# Shaping a Nanobody to the Strands of a BrnT Family Toxin

A histidine on a β-strand, its ring able both to pack and to form hydrogen bonds, is the most distinctive residue of this site on a BrnT family toxin from Bacillaceae. Basic side chains lie on nearby strands, and a helix contributes two aromatic rings. The binder is a nanobody (VHH). All structures and binding outcomes here are computed predictions, and none comes from an assay.

Target sequence: MFDWDRGNIEHIFQHDISPQEAEEAFYDPDRSIHHAHSGNRKIIGMTEDGRLLAIIYTKREKKIRPITGWDATETERKSYNRKRRQ

Starting nanobody: QVQLQESGGGSVQAGGSLRLSCVASGSNFRNLVIDWYRQAPGKQRELVAGITTDDETGYGDFVKGRFTISRDNAKNTVYLQMDSLKPEDTAVYYCAAEDEKGRNPALDYWGHGTQVTVSS

In silico complex, binder last:
């Protein structure tokens, strides 16, 4: 399902995001998918504890490879809340 | 279960144009994020273009403004307009989809591909 190695685990922890929190964001039924640079994707998704994350990822052989992430910006949060109301 | 059907491939001379279509069925089309990929013999599959559920678009660097992706939700179809075609665009072009509302976020759906051949 998810492709974790030491490199991307360390990168995600640098933003105070655990691999578990990153995975929870992908399972948010209200997640949205966006483009990122270099052919990567970005989700905006909420953790089980209500933390809204942006996660940059790629897909490889039916696995999700998270690359980096951050707490959603104000713009990303507004976009997420607007889409949920629809 | 999403099913994807590509069409519109064929042979053209360099400088020509083609329009590819990807018709989706078996799911709510409005929830699909849809990409076009291509694969030439002996090369790895590469992203050509993608369109999100909010009509946000993205392109591979090699496209350089020559291709345009669009979607028509009434027809359950995504289009790839390819202009100024070059011999290096010769490949099988695949449509792929991800269901933004799908329970399995790793699940992708793929079409069978359509051949594009560009001759000098």

Numbering is sequential along each chain, not by an antibody scheme. Target residues are labelled as such, and all others belong to the binder. Each variant is made from the incumbent, the best design so far, and compared with it.

Initially, CDR2 meets the histidine, target H35, through G50, T52 and E56, while D54 pairs with target K83. In CDR1, V33 rests on target I33 and D35 pairs with target R41. CDR3 sets P105 against target F26 and Y27, and E98 and D108 against target K59.

## CDR2 and CDR3 along the histidine strand

Predicted binding improves after G58->R and E100->Q. In CDR2, G58 only grazes target H35, whereas arginine packs against target H35 and G39 and hydrogen bonds to the backbone of target G39 and N40, despite the like charge of target R41 nearby. In CDR3, Q100 keeps the glutamate's contacts with target S32 and I33 but gives up its salt bridge to target K83. The arginine's reach may outweigh that loss, although neither replacement is isolated. Both are carried forward.

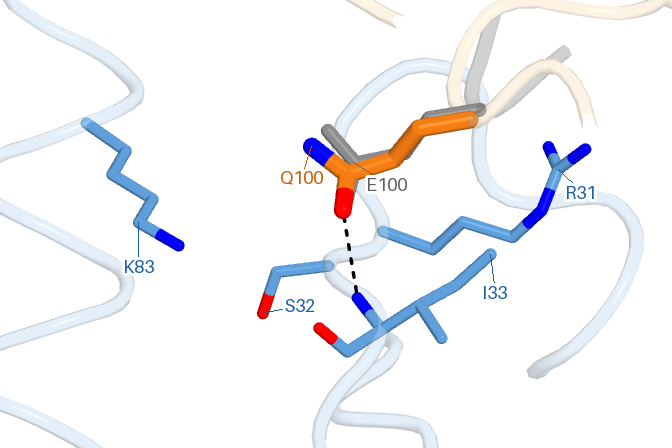
E100->Q beside target R31, S32, I33 and K83, with the old side chain gray, the new one orange and target residues blue. The close-ups each come from a single predicted structure, whose polar contacts are dashed; a bond that most other predictions lack is treated as absent in the text.

For the D54->S and D99->A variant, predicted affinity declines sharply. Serine cannot replace the salt bridge from D54 to target K83 and finds no lasting partner. A99 in CDR3 gains a backbone hydrogen bond to target R31, so the missing charge pair is the likelier cause. The incumbent stands.

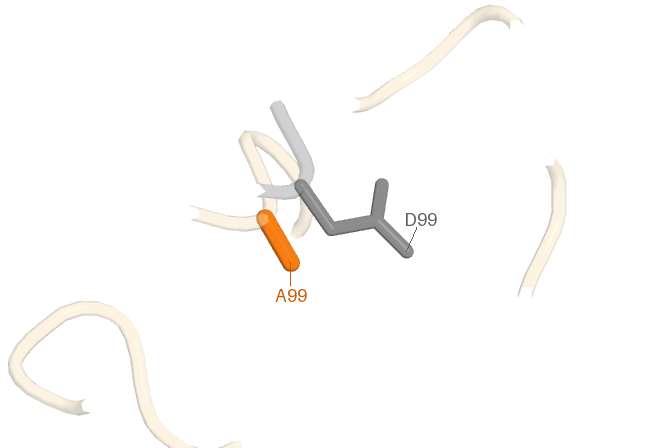
D99->A, with no target residue near enough to be drawn.

Introducing G50->K and A106->W greatly lowers expected affinity, and the variant cannot be placed reliably on the target. In the incumbent, G50 of CDR2 skims target H35, and A106 of CDR3 fits against target M1 and I64. Either site may lack room for so large a side chain.

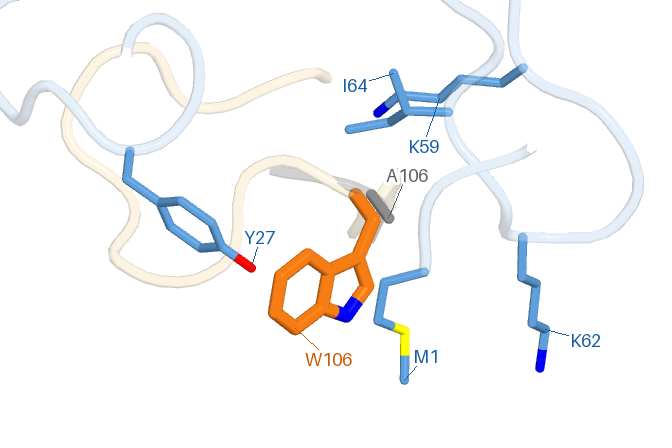
A106->W among target M1, Y27, K59, K62 and I64.

The computed effect of G50->T with D54->G is strongly detrimental, again without a trustworthy binding geometry. Threonine adds a branched side chain near target H35, while glycine removes the carboxylate that pairs with target K83. Crowding and lost charge could both contribute.

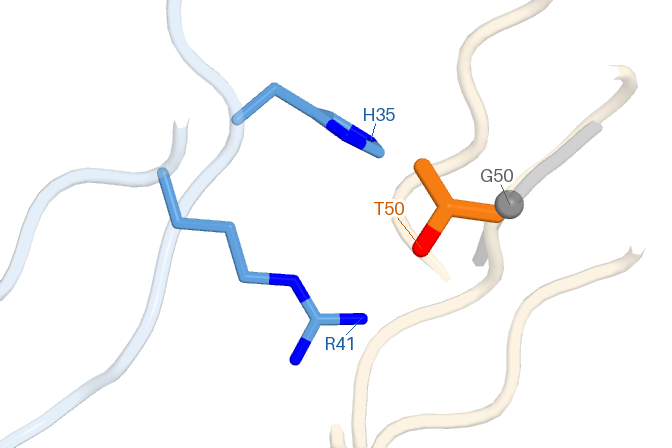
G50->T near target H35 and R41.

Against the incumbent, Q100->R with L107->V likely loses on binding. R100 trades the glutamine's hydrogen bond to the backbone of target I33 for bonds to target D30 and R31, and lies against target I33 and K83. Position 107 stays marginal to target K59. Bringing a positive charge up to target K83 may cost more than the new bonds return.

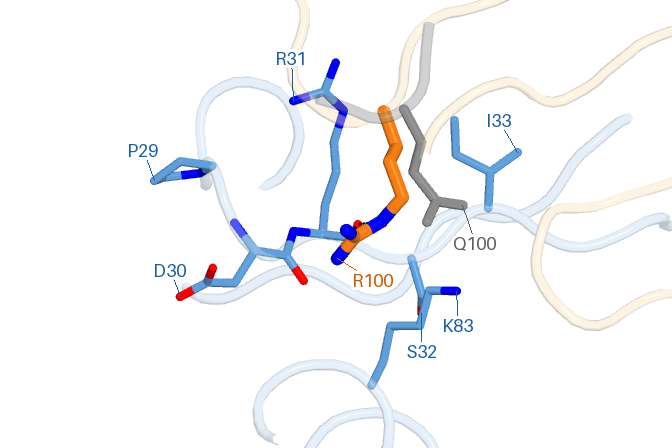
Q100->R with target P29 through I33 and K83.

## The basic patch and its surroundings

With D35->G and E98->I, the nanobody is likely a poorer binder than the incumbent. Both acids originally pair with target R41, and E98 in CDR3 also engages target K59 and Y57. Isoleucine offers only packing, against target I33, H35 and R41, while the G35 backbone bonds to target H35. The binder shifts, and Y37 and D108 take up target R41, apparently without making good the lost polar contacts.

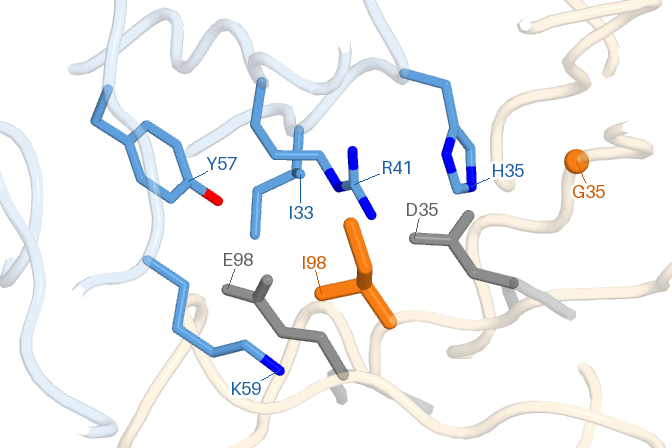
E98->I and D35->G with target I33, H35, R41, Y57 and K59.

Modelled binding improves after I34->V, D35->S, A106->G and L107->Y. S35 relinquishes the salt bridge to target R41, which now pairs with D108 and hydrogen bonds to framework Y37. G106 exchanges packing against target M1 and I64 for a backbone hydrogen bond to target K59, though E98 and P105 lose their bonds to that lysine. Position 34 still has no steady contact, and 107 remains peripheral. The gain may come from reorganized polar contacts around the basic residues. All four replacements enter the incumbent.

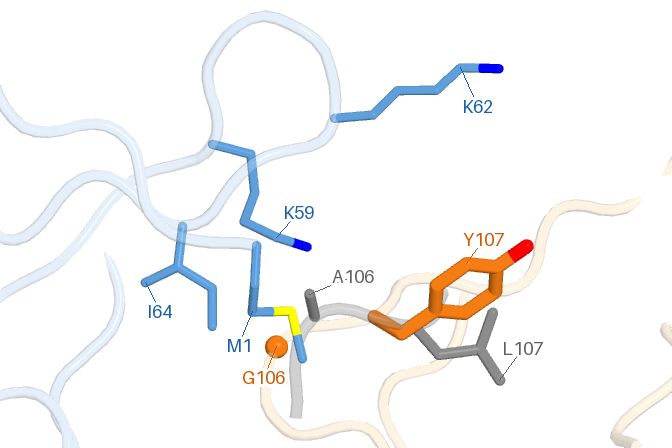
A106->G and L107->Y near target M1, K59, K62 and I64.

For the variant combining T52->V, E56->Y, E98->L and D108->Y, predicted affinity falls steeply, and no credible complex emerges. In the incumbent, T52 and E56 lie against target H35, E98 and D108 pair with target R41, and D108 also holds target K59. Stripping both acids from this basic patch is a plausible cause, though the CDR2 replacements may share the blame.

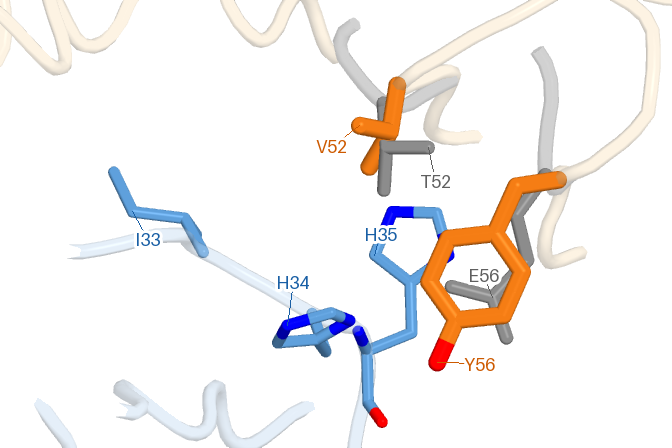
E56->Y and T52->V by target I33, H34 and H35, with the variant laid onto the earlier design's pose.

Introducing I51->L and E56->D into CDR2 lowers computed affinity. Position 51 hardly meets target H35 with either side chain, and the shorter aspartate loses the glutamate's packing there. T52 also leaves that histidine, and R58 leaves target G39, while S35, L47 and R58 gain other contacts. This mixed exchange does not clearly explain the decline.

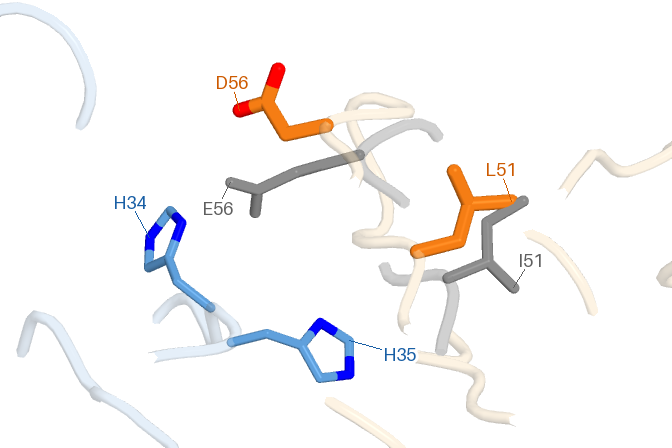
E56->D and I51->L beside target H34 and H35.

## CDR3 between the aromatic pair and the strands

The expected effect of K101->R with P105->L is severely detrimental. K101 forms a salt bridge with target D30 and bonds to the backbone of target P29. Arginine instead leans on target D30 and bonds to the backbone of target R31. Leucine still covers target F26 and Y27 but lacks the ring by which proline restrains a backbone. Lost charge pairing, a looser loop or both may be responsible.

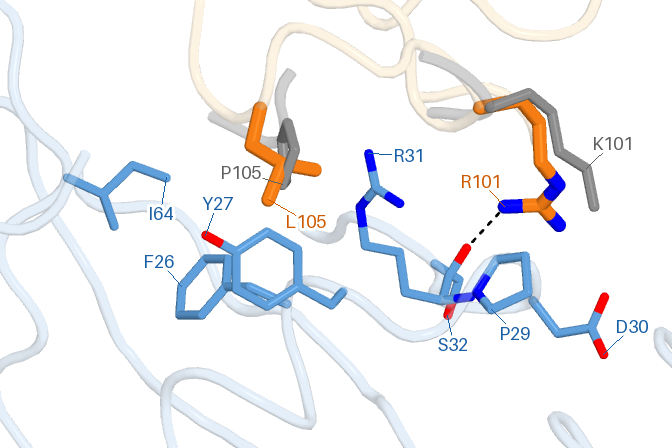
P105->L and K101->R with target F26, Y27, P29, D30 and R31.

Against the incumbent, E98->D with N104->D likely loses on binding by a wide margin. D98 retains the contact with target I33 and the salt bridge to target R41 but, one methylene shorter, no longer bonds to target Y57. Position 104 only brushes target M1 before and after, and R58 loses bonds to target A36 and G39. Reach may matter as well as charge at 98, although the added acid at 104 cannot be cleared.

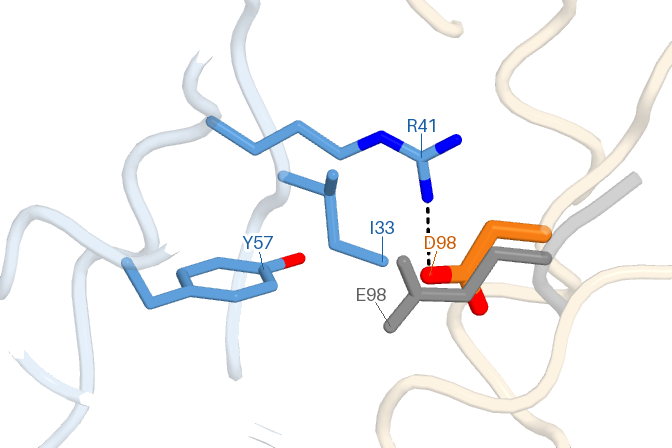
E98->D with target I33, R41 and Y57.

With D54->S and P105->S, the nanobody is likely a far poorer binder, and its placement becomes uncertain. Small polar serines replace both the charge partner of target K83 and the ring that rests on target F26 and Y27, presumably weakening two separate anchors at once.

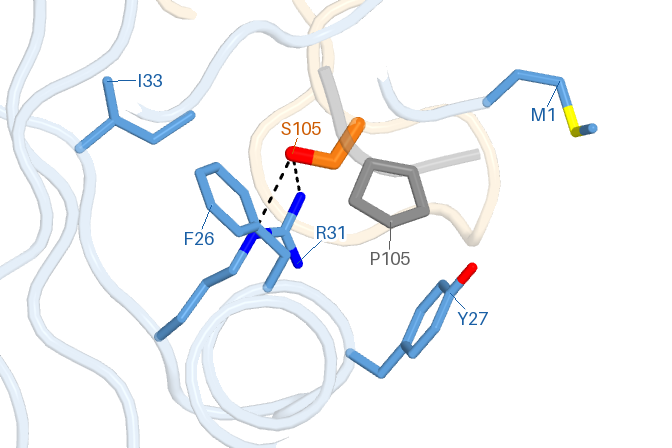
P105->S near target M1, F26, Y27, R31 and I33.

Predicted binding deteriorates greatly after G50->S, E98->Q, D99->Y and G106->Q. With no dependable model of the complex, only the old contacts offer clues. Q98 cannot form the salt bridge to target R41, tyrosine adds bulk near target R31, and side chains appear where glycines adjoin target H35 and K59. Their contributions cannot be separated.

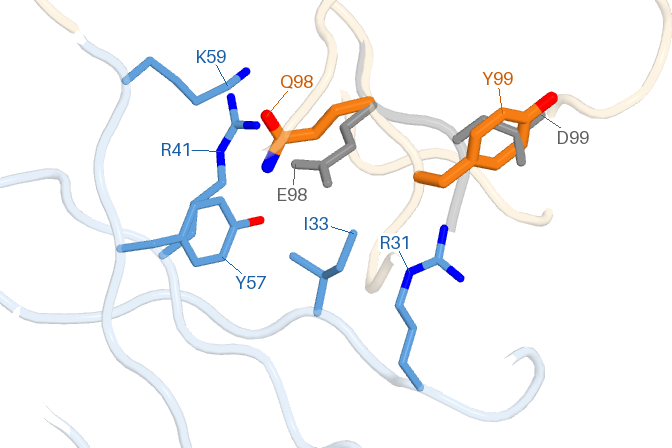
D99->Y and E98->Q near target R31, I33, R41, Y57 and K59, with the variant laid onto the earlier design's pose.

## The CDR2 and CDR3 flanks of the site

For the S35->G and R58->I variant, computed affinity holds steady, and the incumbent is retained. Isoleucine gives up the arginine's hydrogen bonds to the target backbone but packs against target H35 and A36, while G35 makes little contact. V33 and V34 gain contacts with target H35. New packing, with relief of the like charge near target R41, may balance the lost bonds.

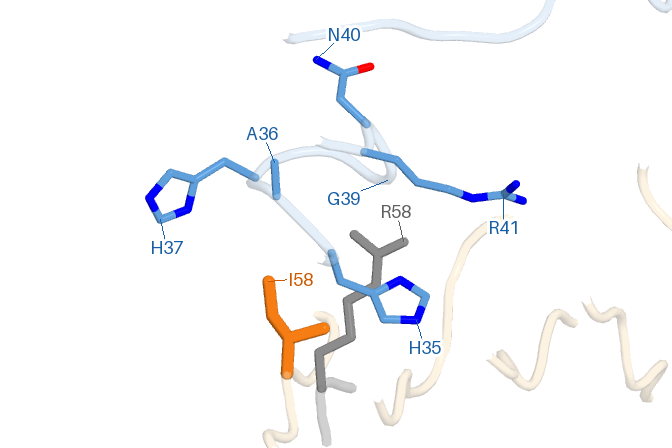
R58->I with target H35, A36, G39, N40 and R41.

Introducing I51->N, K101->E, P105->V and G106->D sharply lowers expected affinity and leaves the binding mode unresolved. E101 reverses the charge facing target D30, inviting repulsion. Valine removes the proline beside target F26 and Y27, and aspartate replaces the glycine whose backbone bonds to target K59. I51 scarcely meets the target, so any harm from asparagine may lie within the nanobody's own fold.

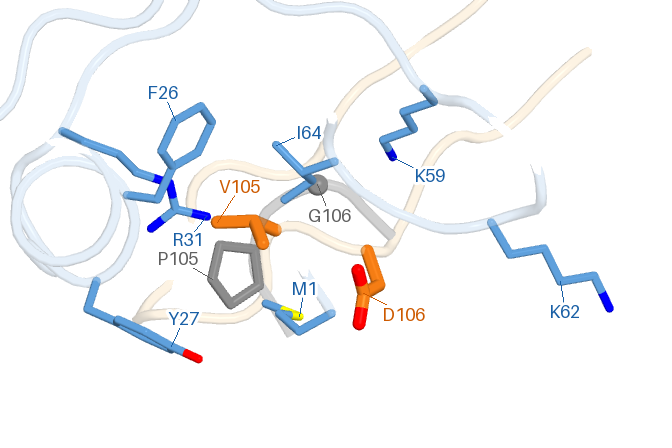
P105->V and G106->D near target F26, Y27, K59 and I64.

The predicted effect of E56->K with R58->H is beneficial, and both pass into the incumbent. H58 packs against target H35 and A36 and keeps a hydrogen bond to the backbone of the latter. Being mostly neutral, it plausibly avoids repulsion from target R41. S35 now bonds to target H35, and framework L47 settles on target G39. K56 has no stable contact, so the glutamate's packing appears dispensable, and its loss alone is unlikely to explain the earlier E56->D result.

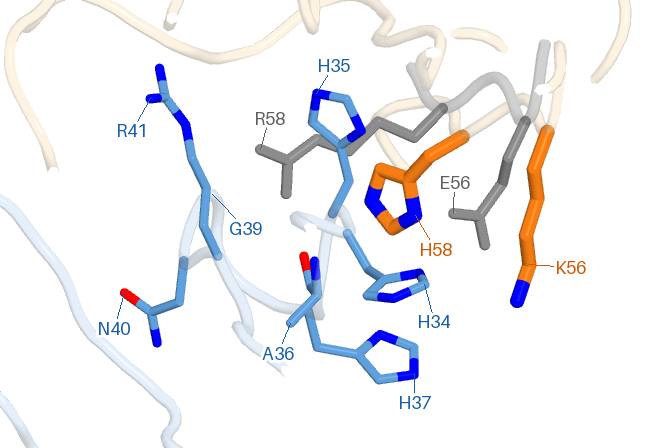
R58->H and E56->K with target H34, H35, A36, G39 and R41.

Against this incumbent, K101->N with R103->W likely loses on binding. Short, neutral asparagine forfeits the salt bridge to target D30 and the hydrogen bond to target P29. R103 only skirts target Y27, and tryptophan finds no steady contact. The lysine's lost interactions are the more evident explanation.

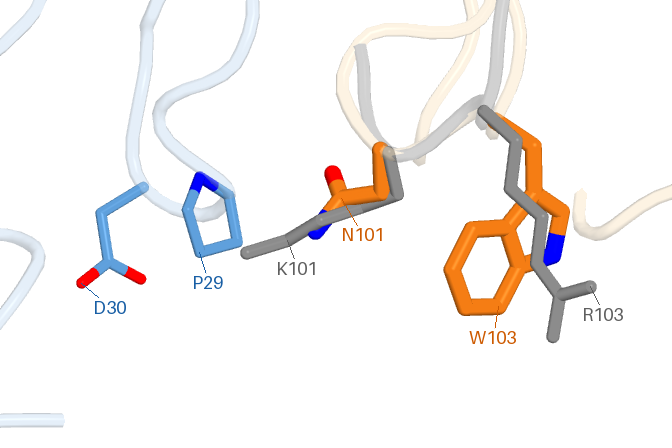
K101->N and R103->W with target P29 and D30.

With G102->N and P105->Y, the nanobody is likely a much poorer binder. Tyrosine preserves packing against target F26, Y27 and R31 and even adds a hydrogen bond to the backbone of target Y27. However, N102 loses the glycine's backbone bond to target R31, and the binder shifts. Glycine and proline may maintain a loop shape that extra contact cannot replace.

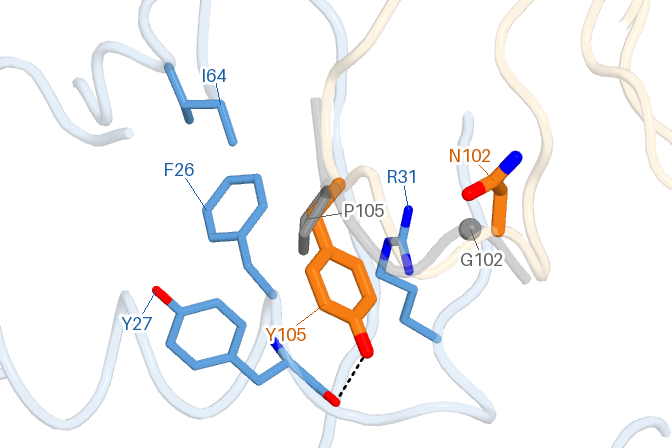
P105->Y and G102->N with target F26, Y27, R31 and I64.

Modelled binding deteriorates severely after D54->G, H58->Y, G106->Q and D108->S. The salt bridges from D54 to target K83 and from D108 to target R41 and K59 disappear, as does the backbone bond from 106 to target K59. The nanobody docks differently, with Y58 against target I9, F13 and P19. The move probably reflects lost anchors and says little about tyrosine at the original site.

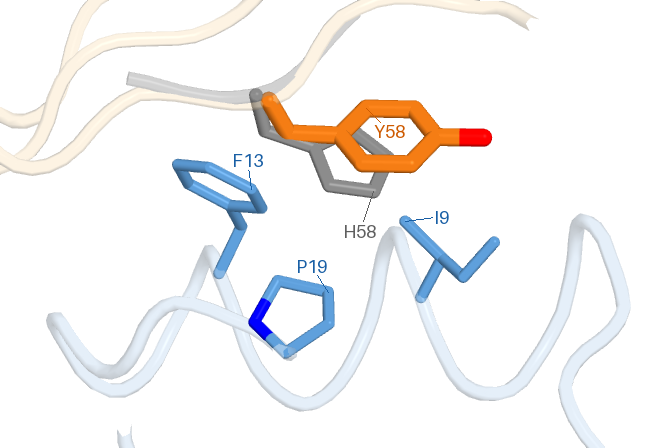
H58->Y near target I9, F13 and P19, with the old binder laid onto the new pose.

## The assembled interface

The best design is the incumbent established by E56->K and R58->H, and it is predicted to bind far better than the start, with a confidently modelled interface. Its net replacements are I34->V, D35->S, E56->K, G58->H, E100->Q, A106->G and L107->Y.

Final nanobody: QVQLQESGGGSVQAGGSLRLSCVASGSNFRNLVVSWYRQAPGKQRELVAGITTDDKTHYGDFVKGRFTISRDNAKNTVYLQMDSLKPEDTAVYYCAAEDQKGRNPGYDYWGHGTQVTVSS

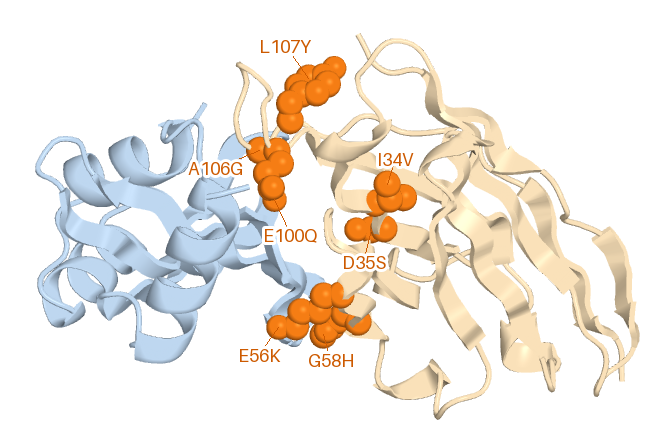
The whole final complex, with the target pale blue, the binder pale orange and side chains that differ from the start as orange spheres.

Because replacements always come in combination, preferences at single positions remain inferences. The predictions favor complementary charges: D54 for target K83, K101 for target D30, D108 for target R41 and K59, and at 98 a glutamate long enough to engage both target R41 and Y57. Along the histidine strand they favor largely neutral side chains that pack or hydrogen bond, with V33 and Q100 at target I33, and S35 and H58 at target H35. Framework Y37 and L47 add support at target R41 and G39.

In CDR3, the predictions favor proline at 105 against target F26 and Y27, with glycines at 102 and 106 whose backbones bond to target R31 and K59. They disfavor removing the paired charges, placing arginine at 100, enlarging positions 50, 102 or 106, and replacing the proline, even with a residue that preserves its packing.